# Mutating a minibinder against a nuclear transport factor 2 family protein

The target is a nuclear transport factor 2 family protein from Candidatus Manganitrophaceae bacterium.

Target sequence: MKIITGKEEMTQDAKINAIIPFYRVFRLRDLEGMEAVWAQSDQVLMANPLGGIKIGWPEIRVLYQRIFKGPTQVEIVFQDYNIISAETMFVVTGKEMGRAFDETNQVDLKIRTSRVFQWIGGQWKQVTHHGSIDNPEMLKSYQVLVSHSK

Starting binder sequence: HGKASPALLALVRALRQELREQKDEDLKLWDLFEYLWDIEEATDEDPGVSKADRKAARKIAKRIRKVAGKAKFTAKMKRQIRDLLLEIIDVLA

Predicted complex (target, then binder):
Amino acid sequence: MKIITGKEEMTQDAKINAIIPFYRVFRLRDLEGMEAVWAQSDQVLMANPLGGIKIGWPEIRVLYQRIFKGPTQVEIVFQDYNIISAETMFVVTGKEMGRAFDETNQVDLKIRTSRVFQWIGGQWKQVTHHGSIDNPEMLKSYQVLVSHSK
Amino acid sequence: HGKASPALLALVRALRQELREQKDEDLKLWDLFEYLWDIEEATDEDPGVSKADRKAARKIAKRIRKVAGKAKFTAKMKRQIRDLLLEIIDVLA
């Protein structure tokens, strides 16, 4: 079973080595690290499972900042993923599985997730994230839980 | 609005307009939460908002989150949250 937790050491696979840091910095709530993972451009896109579409790093950064400063923690692993590659771009699609929680509430998470990385300046940088939650009750619970962030 | 800054007043005017124009069927729960976040951040940064208005706004925000915490997401719940957002805007504007 293919699995990335964000706790792995770097591997021999450069594309896996681009994905691992995302899950590490997300788990650690590391905004500077997240900024390093994403391309710093007005063209990057995020359609995360909460809702809406963010265009450009400034909008995406605001969302991460709000989540990371809030009380909600998210513990997920990325599993059963597959990669399709072109010369300067790859997409990885898989399942993000785990939970979101604060001191009193928890939501189990099952998210179908794609992330797109582009080769920019000698590094793979994330340029797109799309995620969806199929279960409507899980989606609502997640939205409500995260809404307590400030 | 009286003592609120031009930035906060511009934000609440824009949000009031958007809430009036949205159809119930197009209303998205996450958009309503992001409106609340925008209002809360702008209010926290605005020294011109009175203590009484901050207290009223916090009370309404708490009620929004309580309504949203119900087990199911319904059209009635969306309308309640919309109306509460308009109420918080009226407090601040």
């Amino acid at each position: 079973m293919k699995i990335i937790t964000g706790k792995e050491e770097m591997t021999q696979d450069a594309k896996i080595n681009a994905i691992i840091p995302f899950y590490r910095v997300f788990r650690l709530r590391d905004l500077e690290g997240m900024e390093a993972v994403w391309a710093q451009s007005d063209q990057v896109l995020m359609a995360n499972p909460l809702g809406g579409i963010k265009i450009g790093w400034p909008e995406i950064r605001v969302l991460y900042q709000r989540i990371f400063k809030g009380p909600t923690q998210v513990e997920i692993v990325f599993q059963d993923y597959n990669i399709i590659s072109a010369e300067t771009m790859f997409v990885v699609t898989g399942k993000e599985m785990g939970r979101a929680f604060d001191e009193t509430n928890q939501v189990d998470l099952k998210i179908r997730t794609s992330r797109v990385f582009q080769w920019i300046g000698g590094q793979w940088k994330q340029v797109t994230h799309h995620g969806s939650i199929d279960n409507p009750e899980m989606l609502k619970s997640y939205q409500v839980l995260v809404s307590h962030s400030k | 609005h009286g003592k609120a800054s031009p930035a906060l007043l511009a934000l609440v005017r824009a949000l009031r307009q958007e809430l009036r124009e949205q159809k119930d069927e197009d209303l998205k729960l996450w958009d309503l939460f992001e409106y609340l976040w925008d209002i809360e951040e702008a209010t926290d940064e605005d020294p011109g908002v009175s203590k009484a208005d901050r207290k009223a706004a916090r009370k309404i925000a708490k009620r929004i989150r309580k309504v949203a915490g119900k087990a199911k997401f319904t059209a009635k719940m969306k309308r309640q949250i919309r109306d509460l957002l308009l109420e918080i805007i009226d407090v601040l504007a």

All structures and binding outcomes here come from computational prediction, not measurement.

## Round 1: p.Trp37Gly/p.Ala68Met

The reference, meaning the best design so far, is initially the starting binder. Its Trp37 packs against target Arg66, Val146, Ser147 and Ser149 and hydrogen-bonds to the Ser147 backbone. Its Ala68 backbone hydrogen-bonds to target Lys140. Do these mutations tend to improve or spoil binding?

Result: They are predicted to spoil it badly. No reliable complex emerges. Glycine removes a large ring from the interface, a likely cost, although the bulkier methionine may contribute.

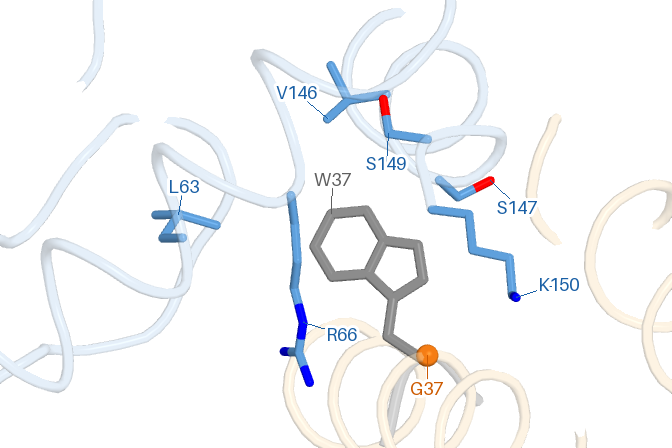
p.Trp37Gly overlaid on the reference pose near target Arg66, Val146 and Ser147, with the old side chain gray, the new one orange and target residues blue. Throughout, dashed lines are the polar contacts of just the one model drawn; the discussion ignores those that don't recur across predictions.

## Round 2: p.Leu29Asp/p.Met77Leu

Binder Leu29 grazes target Lys140 and Gln143, while binder Met77 rests against Lys140. Would this pair be a step backward?

Result: Yes, predicted binding worsens sharply. Asp29 still grazes the same residues, but Leu77 has no stable contact. Binder Glu40 gains packing against target Lys150, while Trp37 loses its hydrogen bond to target Ser147. Replacing a hydrophobic side chain with a charged one may unsettle the helix carrying Trp37.

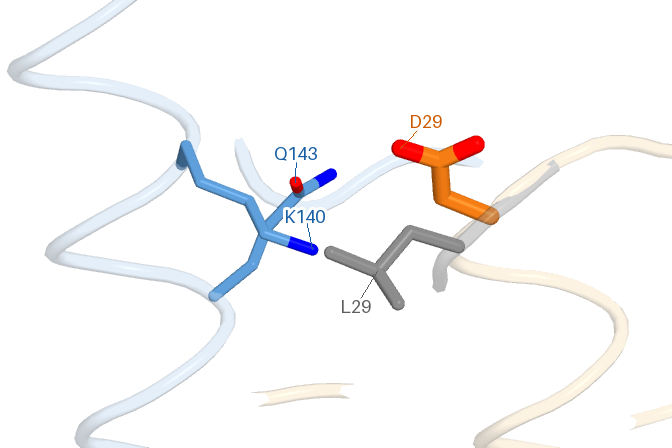
p.Leu29Asp beside target Lys140 and Gln143.

## Round 3: p.Leu29Val/p.Asp44Glu/p.Lys70Gln

Binder Leu29 lightly contacts target Lys140 and Gln143, Asp44 forms a salt bridge with target Lys150, and the Lys70 backbone hydrogen-bonds to target Lys140. What is the expected effect on binding?

Result: Binding is expected to diminish greatly. The binder cannot be placed with confidence. Valine suits helices less well than leucine, and glutamate shifts the charge outward, but no single cause can be identified.

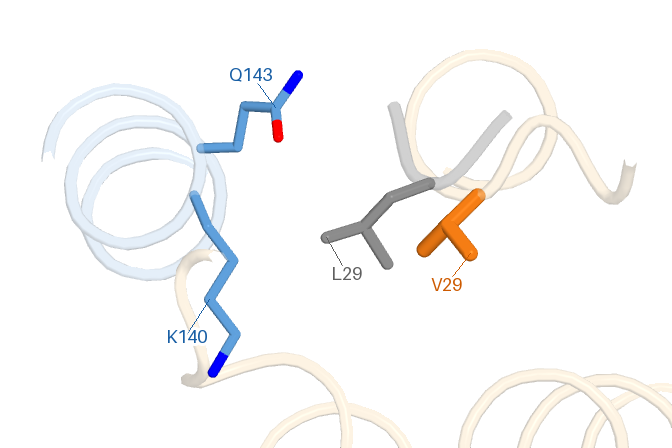
p.Leu29Val overlaid on the reference pose near target Lys140 and Gln143.

## Round 4: p.Phe33Leu/p.Glu34Lys

Binder Phe33 lies against target Gln143, Val144 and Ser147, and Glu34 pairs with target Lys54. Would this variant outcompete the reference?

Result: No, it is predicted to lose by a wide margin. Its position on the target is uncertain. Lysine would bring positive charge toward another lysine, and leucine offers less packing surface than phenylalanine, so both plausibly hurt.

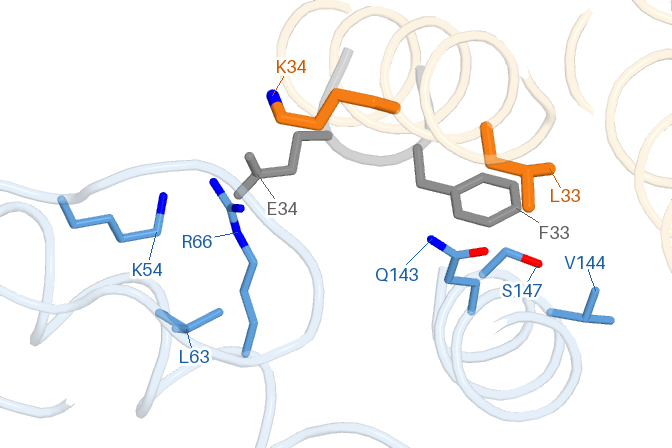
p.Phe33Leu/p.Glu34Lys with target Lys54, Gln143, Val144 and Ser147.

## Round 5: p.Glu18Lys/p.Glu41Asp

Binder Glu18, in the first helix, has no lasting target contact. Binder Glu41, in the second, forms a salt bridge with target Arg66. Is the interaction likely to be reinforced?

Result: Yes, the model indicates reinforcement, and this variant becomes the reference. Asp41 keeps the salt bridge, and Lys18 stays out of contact. A shorter acid may hold the arginine with less flexibility, but the contacts do not explain the gain or show which mutation supplies it.

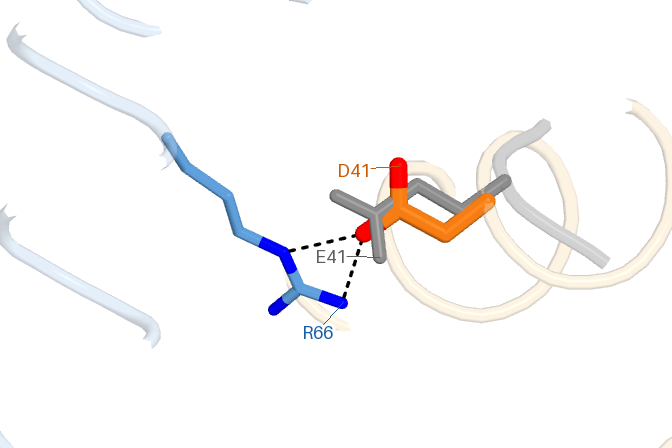
p.Glu41Asp beside target Arg66.

## Round 6: p.Phe33Val/p.Glu34Asn

In the new reference, Phe33 packs against target Val144 and Ser147, and Glu34 still pairs with target Lys54. Do these mutations tend to help or harm binding?

Result: They are predicted to harm it severely. Val33 packs only against Ser147, and Asn34 merely brushes Lys54. Binder Trp30 and Arg65 gain hydrogen bonds to the backbones of target Gly51 and Ser149, respectively. These apparently cannot offset the lost hydrophobic contact and charge pairing.

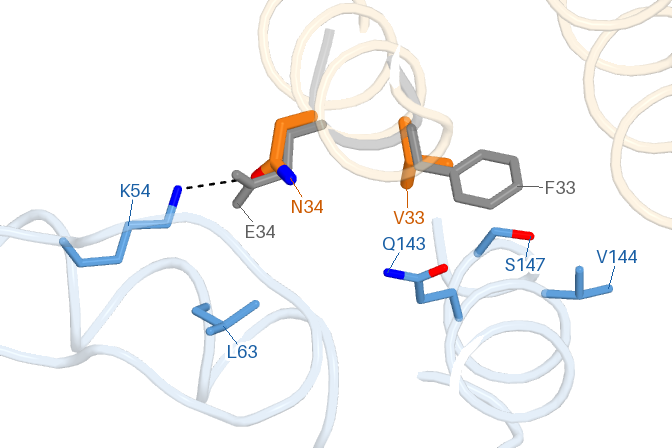
p.Phe33Val/p.Glu34Asn with target Lys54, Val144 and Ser147.

## Round 7: p.Glu34Tyr/p.Asp38Pro/p.Arg65Lys

Binder Glu34 and Asp38 form salt bridges with target Lys54 and Arg66, respectively. Binder Arg65 hydrogen-bonds to the target Ser147 backbone and leans on His148. Would these changes set the binder back?

Result: Yes, a long way back in the prediction. No dependable binding arrangement appears. Both acids are removed, and proline, lacking a backbone amide hydrogen, probably distorts the main contact helix.

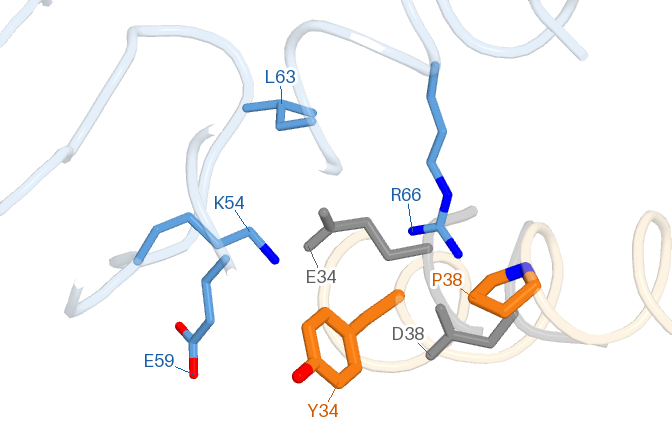
p.Glu34Tyr/p.Asp38Pro overlaid on the reference pose near target Lys54 and Arg66.

## Round 8: p.Leu29Met/p.Phe33Met/p.Glu34Asp

Binder Leu29 skims target Lys140 and Gln143, Phe33 covers Val144 and Ser147, and Glu34 reaches Lys54. How is binding expected to respond?

Result: It is expected to fall steeply. The complex is unresolved even though each mutation preserves hydrophobicity or charge. Shape may matter too: methionine lacks a flat ring, and aspartate may be too short to reach Lys54.

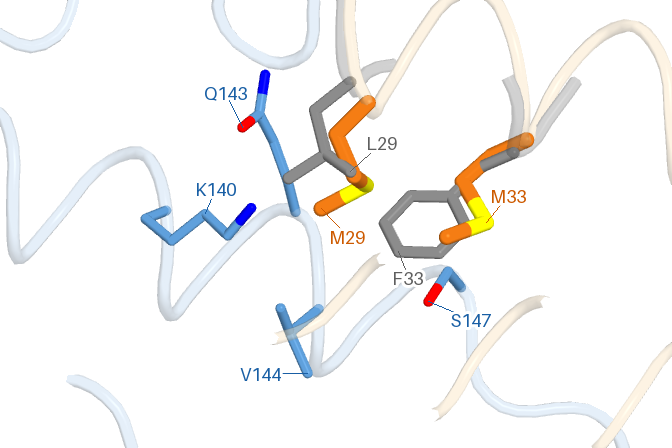
p.Leu29Met/p.Phe33Met with target Lys140, Gln143, Val144 and Ser147.

## Round 9: p.Leu29Glu/p.Phe33Leu/p.Arg65Asn

Binder Leu29 sits lightly against target Lys140 and Gln143, Phe33 packs on Val144 and Ser147, and Arg65 engages Ser147 and His148. Would this variant beat the reference for the target?

Result: No, it is predicted to trail far behind. No trustworthy placement is found. Shortening both Phe33 and Arg65 could strip support from around target Ser147, and the new charge at binder position 29 may add to the cost.

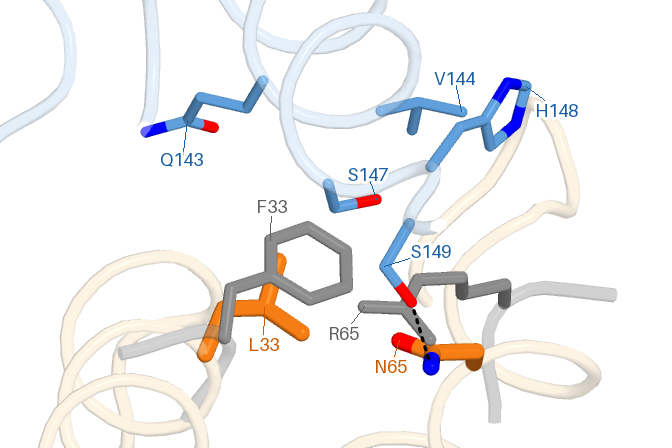
p.Arg65Asn/p.Phe33Leu with target Val144, Ser147 and His148.

## Round 10: p.Asp38Asn/p.Ala71Arg

Binder Asp38 pairs with target Arg66. Binder Ala71, in a loop, hydrogen-bonds through its backbone to target Lys140. Are these mutations likely to strengthen the interaction?

Result: No, they are predicted to undermine it. Asn38 has no stable contact, and Arg71 only grazes Lys140. Asparagine is similar in size to aspartate, suggesting that charge sustains the Arg66 contact. The new arginine may also repel Lys140.

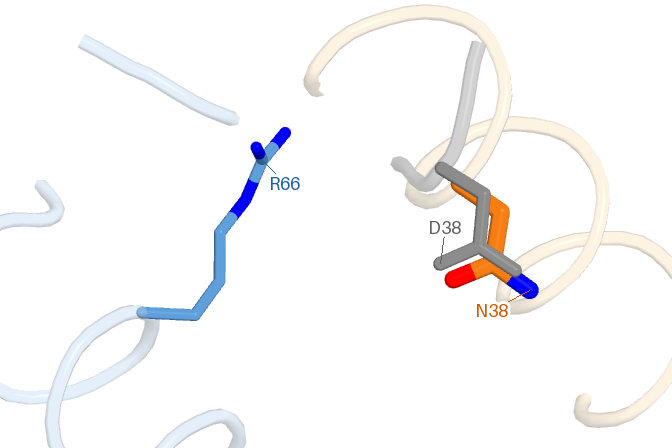
p.Asp38Asn beside target Arg66.

## Round 11: p.Asp38Ser/p.Asp41Pro/p.Met77Gly

Binder Asp38 and Asp41 both form salt bridges with target Arg66, while Met77 packs against target Lys140. Does this combination tend to improve or spoil binding?

Result: It spoils predicted binding heavily. Ser38 and Gly77 make no persistent contact, Pro41 hardly reaches Arg66, and binder Phe33 loses target Val144. The arginine is left without these acidic partners, and proline and glycine probably destabilize their helices as well.

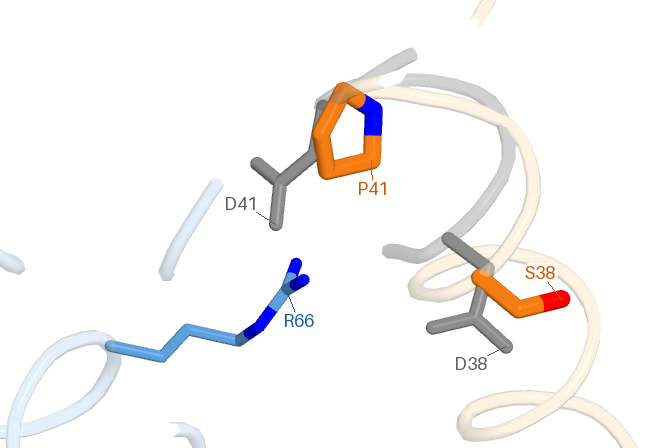
p.Asp41Pro/p.Asp38Ser beside target Arg66.

## Round 12: p.Tyr35Arg/p.Phe73Asn

Neither binder Tyr35, in the second helix, nor Phe73, in a loop, contacts the target consistently in the current reference. Would replacing them be a step backward?

Result: No, it is a predicted step forward, and the variant becomes the reference. Neither new residue makes a stable contact, so the contacts offer no explanation. Polar side chains may simply suit these sites better than aromatic ones.

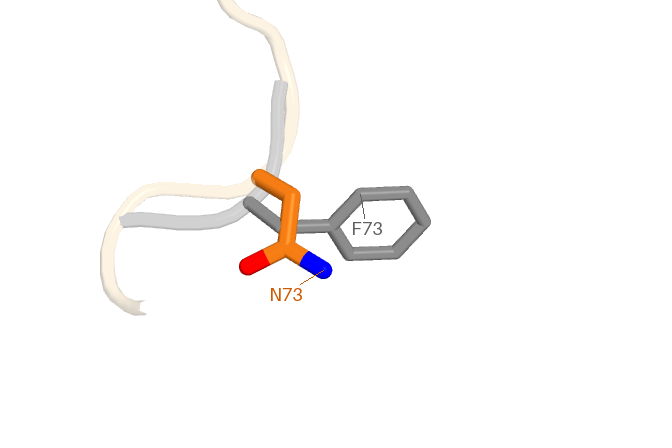
p.Phe73Asn, with no target residue close enough to draw.

## Round 13: p.Glu34Thr/p.Asp38Ile/p.Ala68Val

Binder Glu34 and Asp38 pair with target Lys54 and Arg66, respectively, and the Ala68 backbone bonds to target Lys140. What effect on binding is expected?

Result: Binding is expected to drop drastically. The model settles on no convincing complex. Losing the acidic partners is a likely reason, and all the new side chains branch close to the backbone, which can strain helices.

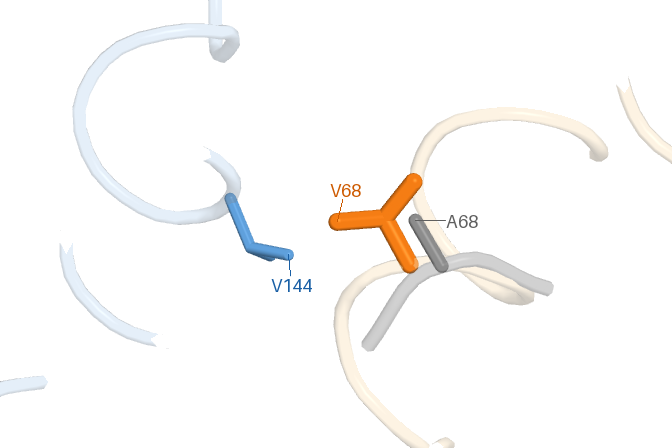
p.Ala68Val overlaid on the reference pose near target Val144.

## Round 14: p.Arg20Lys/p.Ile60Leu

Binder Arg20, in the first helix, and Ile60, in the third, have no sustained target contact. Would this variant outcompete the reference?

Result: Plausibly not; they look evenly matched in the prediction, and the reference stays. The new residues also remain out of contact, so these conservative swaps probably change little that the target encounters.

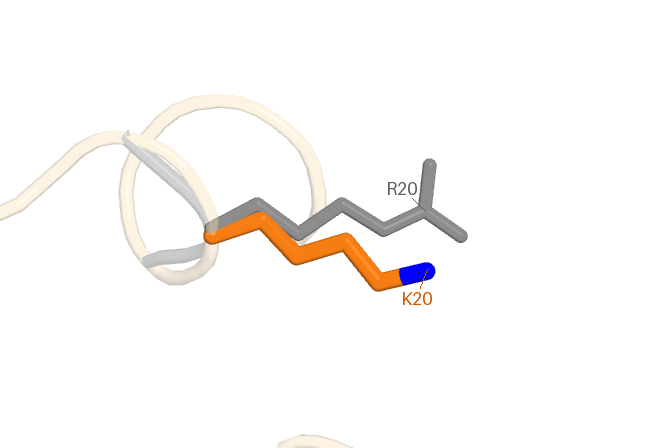
p.Arg20Lys, with no target residue near enough to show.

## Round 15: p.Glu34Lys/p.Glu40Tyr

Binder Glu34 forms its salt bridge with target Lys54, while Glu40 has no regular partner on the target. Is this pair likely to reinforce the interaction?

Result: No, it is predicted to weaken it greatly. The binding geometry is uncertain. As in round 4, repulsion between binder Lys34 and target Lys54 is a plausible cause, though the tyrosine cannot be excluded.

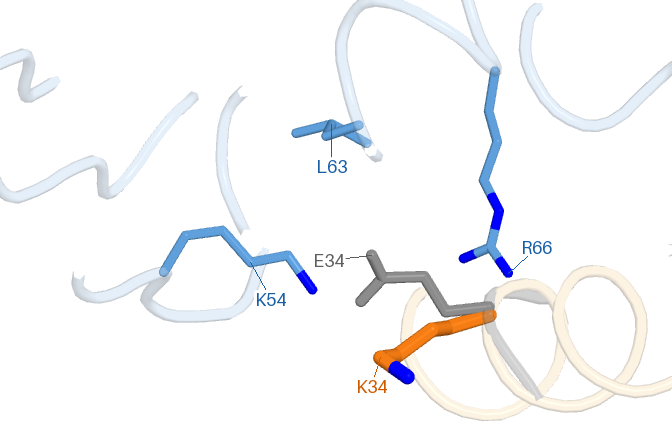
p.Glu34Lys overlaid on the reference pose near target Lys54 and Arg66.

## Round 16: p.Arg20Lys/p.Arg54Lys/p.Ile81Val

Binder Arg20, Arg54 and Ile81 lie in the first, third and fourth helices, none in steady contact with the target. Do these mutations tend to improve or spoil binding?

Result: They are predicted to improve it, and the variant becomes the reference. The new residues remain out of contact, but the binder Gly69 backbone now hydrogen-bonds to target Lys140. Binder Asn73 gains hydrogen bonds to the target Pro136 backbone and, through its own backbone, to Glu137. Binder Met77 loses its packing against Lys140. Subtle repacking may reposition the loop, although no single mutation can be credited.

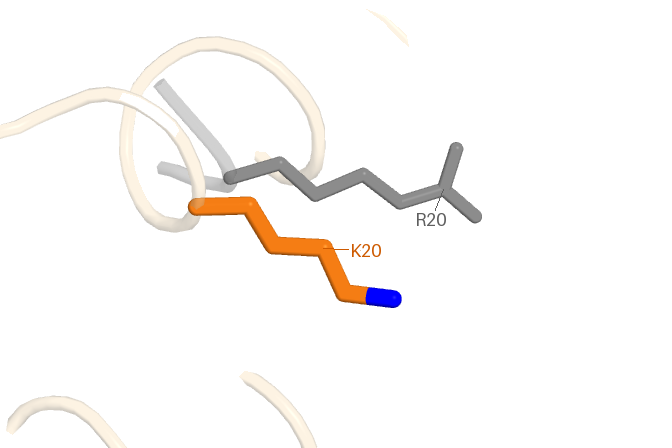
p.Arg20Lys, with no target residue within drawing range.

## The final design

The best design carries p.Glu18Lys/p.Arg20Lys/p.Tyr35Arg/p.Glu41Asp/p.Arg54Lys/p.Phe73Asn/p.Ile81Val, from rounds 5, 12 and 16. It is predicted to bind far better than the starting binder, with a confidently modelled interface.

Final binder sequence: HGKASPALLALVRALRQKLKEQKDEDLKLWDLFERLWDIEDATDEDPGVSKADKKAARKIAKRIRKVAGKAKNTAKMKRQVRDLLLEIIDVLA

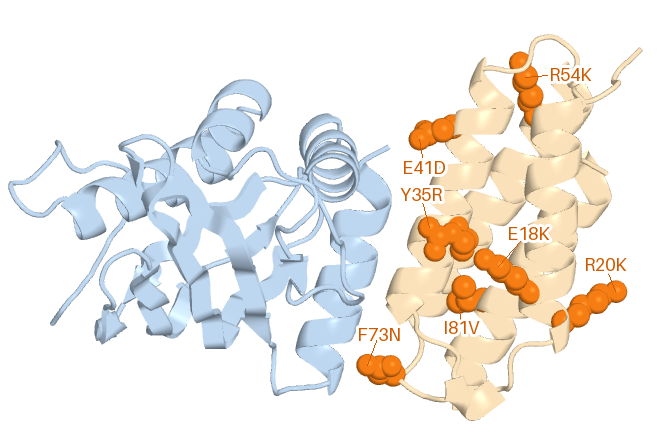
The final complex, with the target pale blue, the binder pale orange and side chains that differ from the start as orange spheres.

## What this target wants from a binder

The predictions favor large aromatic side chains along the binder's second helix. Trp30 packs against target Leu50, Gly51, Gln143 and Val146; Phe33 against Gln143, Val144 and Ser147; and Trp37 against Arg66, Val146, Ser147 and Ser149. Binder Leu29 adds packing against target Gln143, and Arg65 supplies hydrogen bonds to Ser147 while resting on His148.

They also favor acids facing the target's positive charges: binder Glu34 for Lys54, Asp38 and Asp41 for Arg66, and Asp41 and Asp44 for Lys150. Nearby, the backbones of binder Ala68, Gly69 and Ala71 engage target Lys140, while Asn73 hydrogen-bonds to Pro136 and Glu137.

The predictions argue against shrinking Phe33 or Trp37, neutralizing or reversing those acids, enlarging Ala68, and putting proline in the contact helix. Every variant replacing Leu29, Phe33 or Glu34 fares far worse, even with similar chemistry. Because mutations always come in groups, these preferences are inferences. The predicted gains come from keeping the aromatic and acidic contacts while shortening the acid at binder position 41 and changing residues with no steady target contact.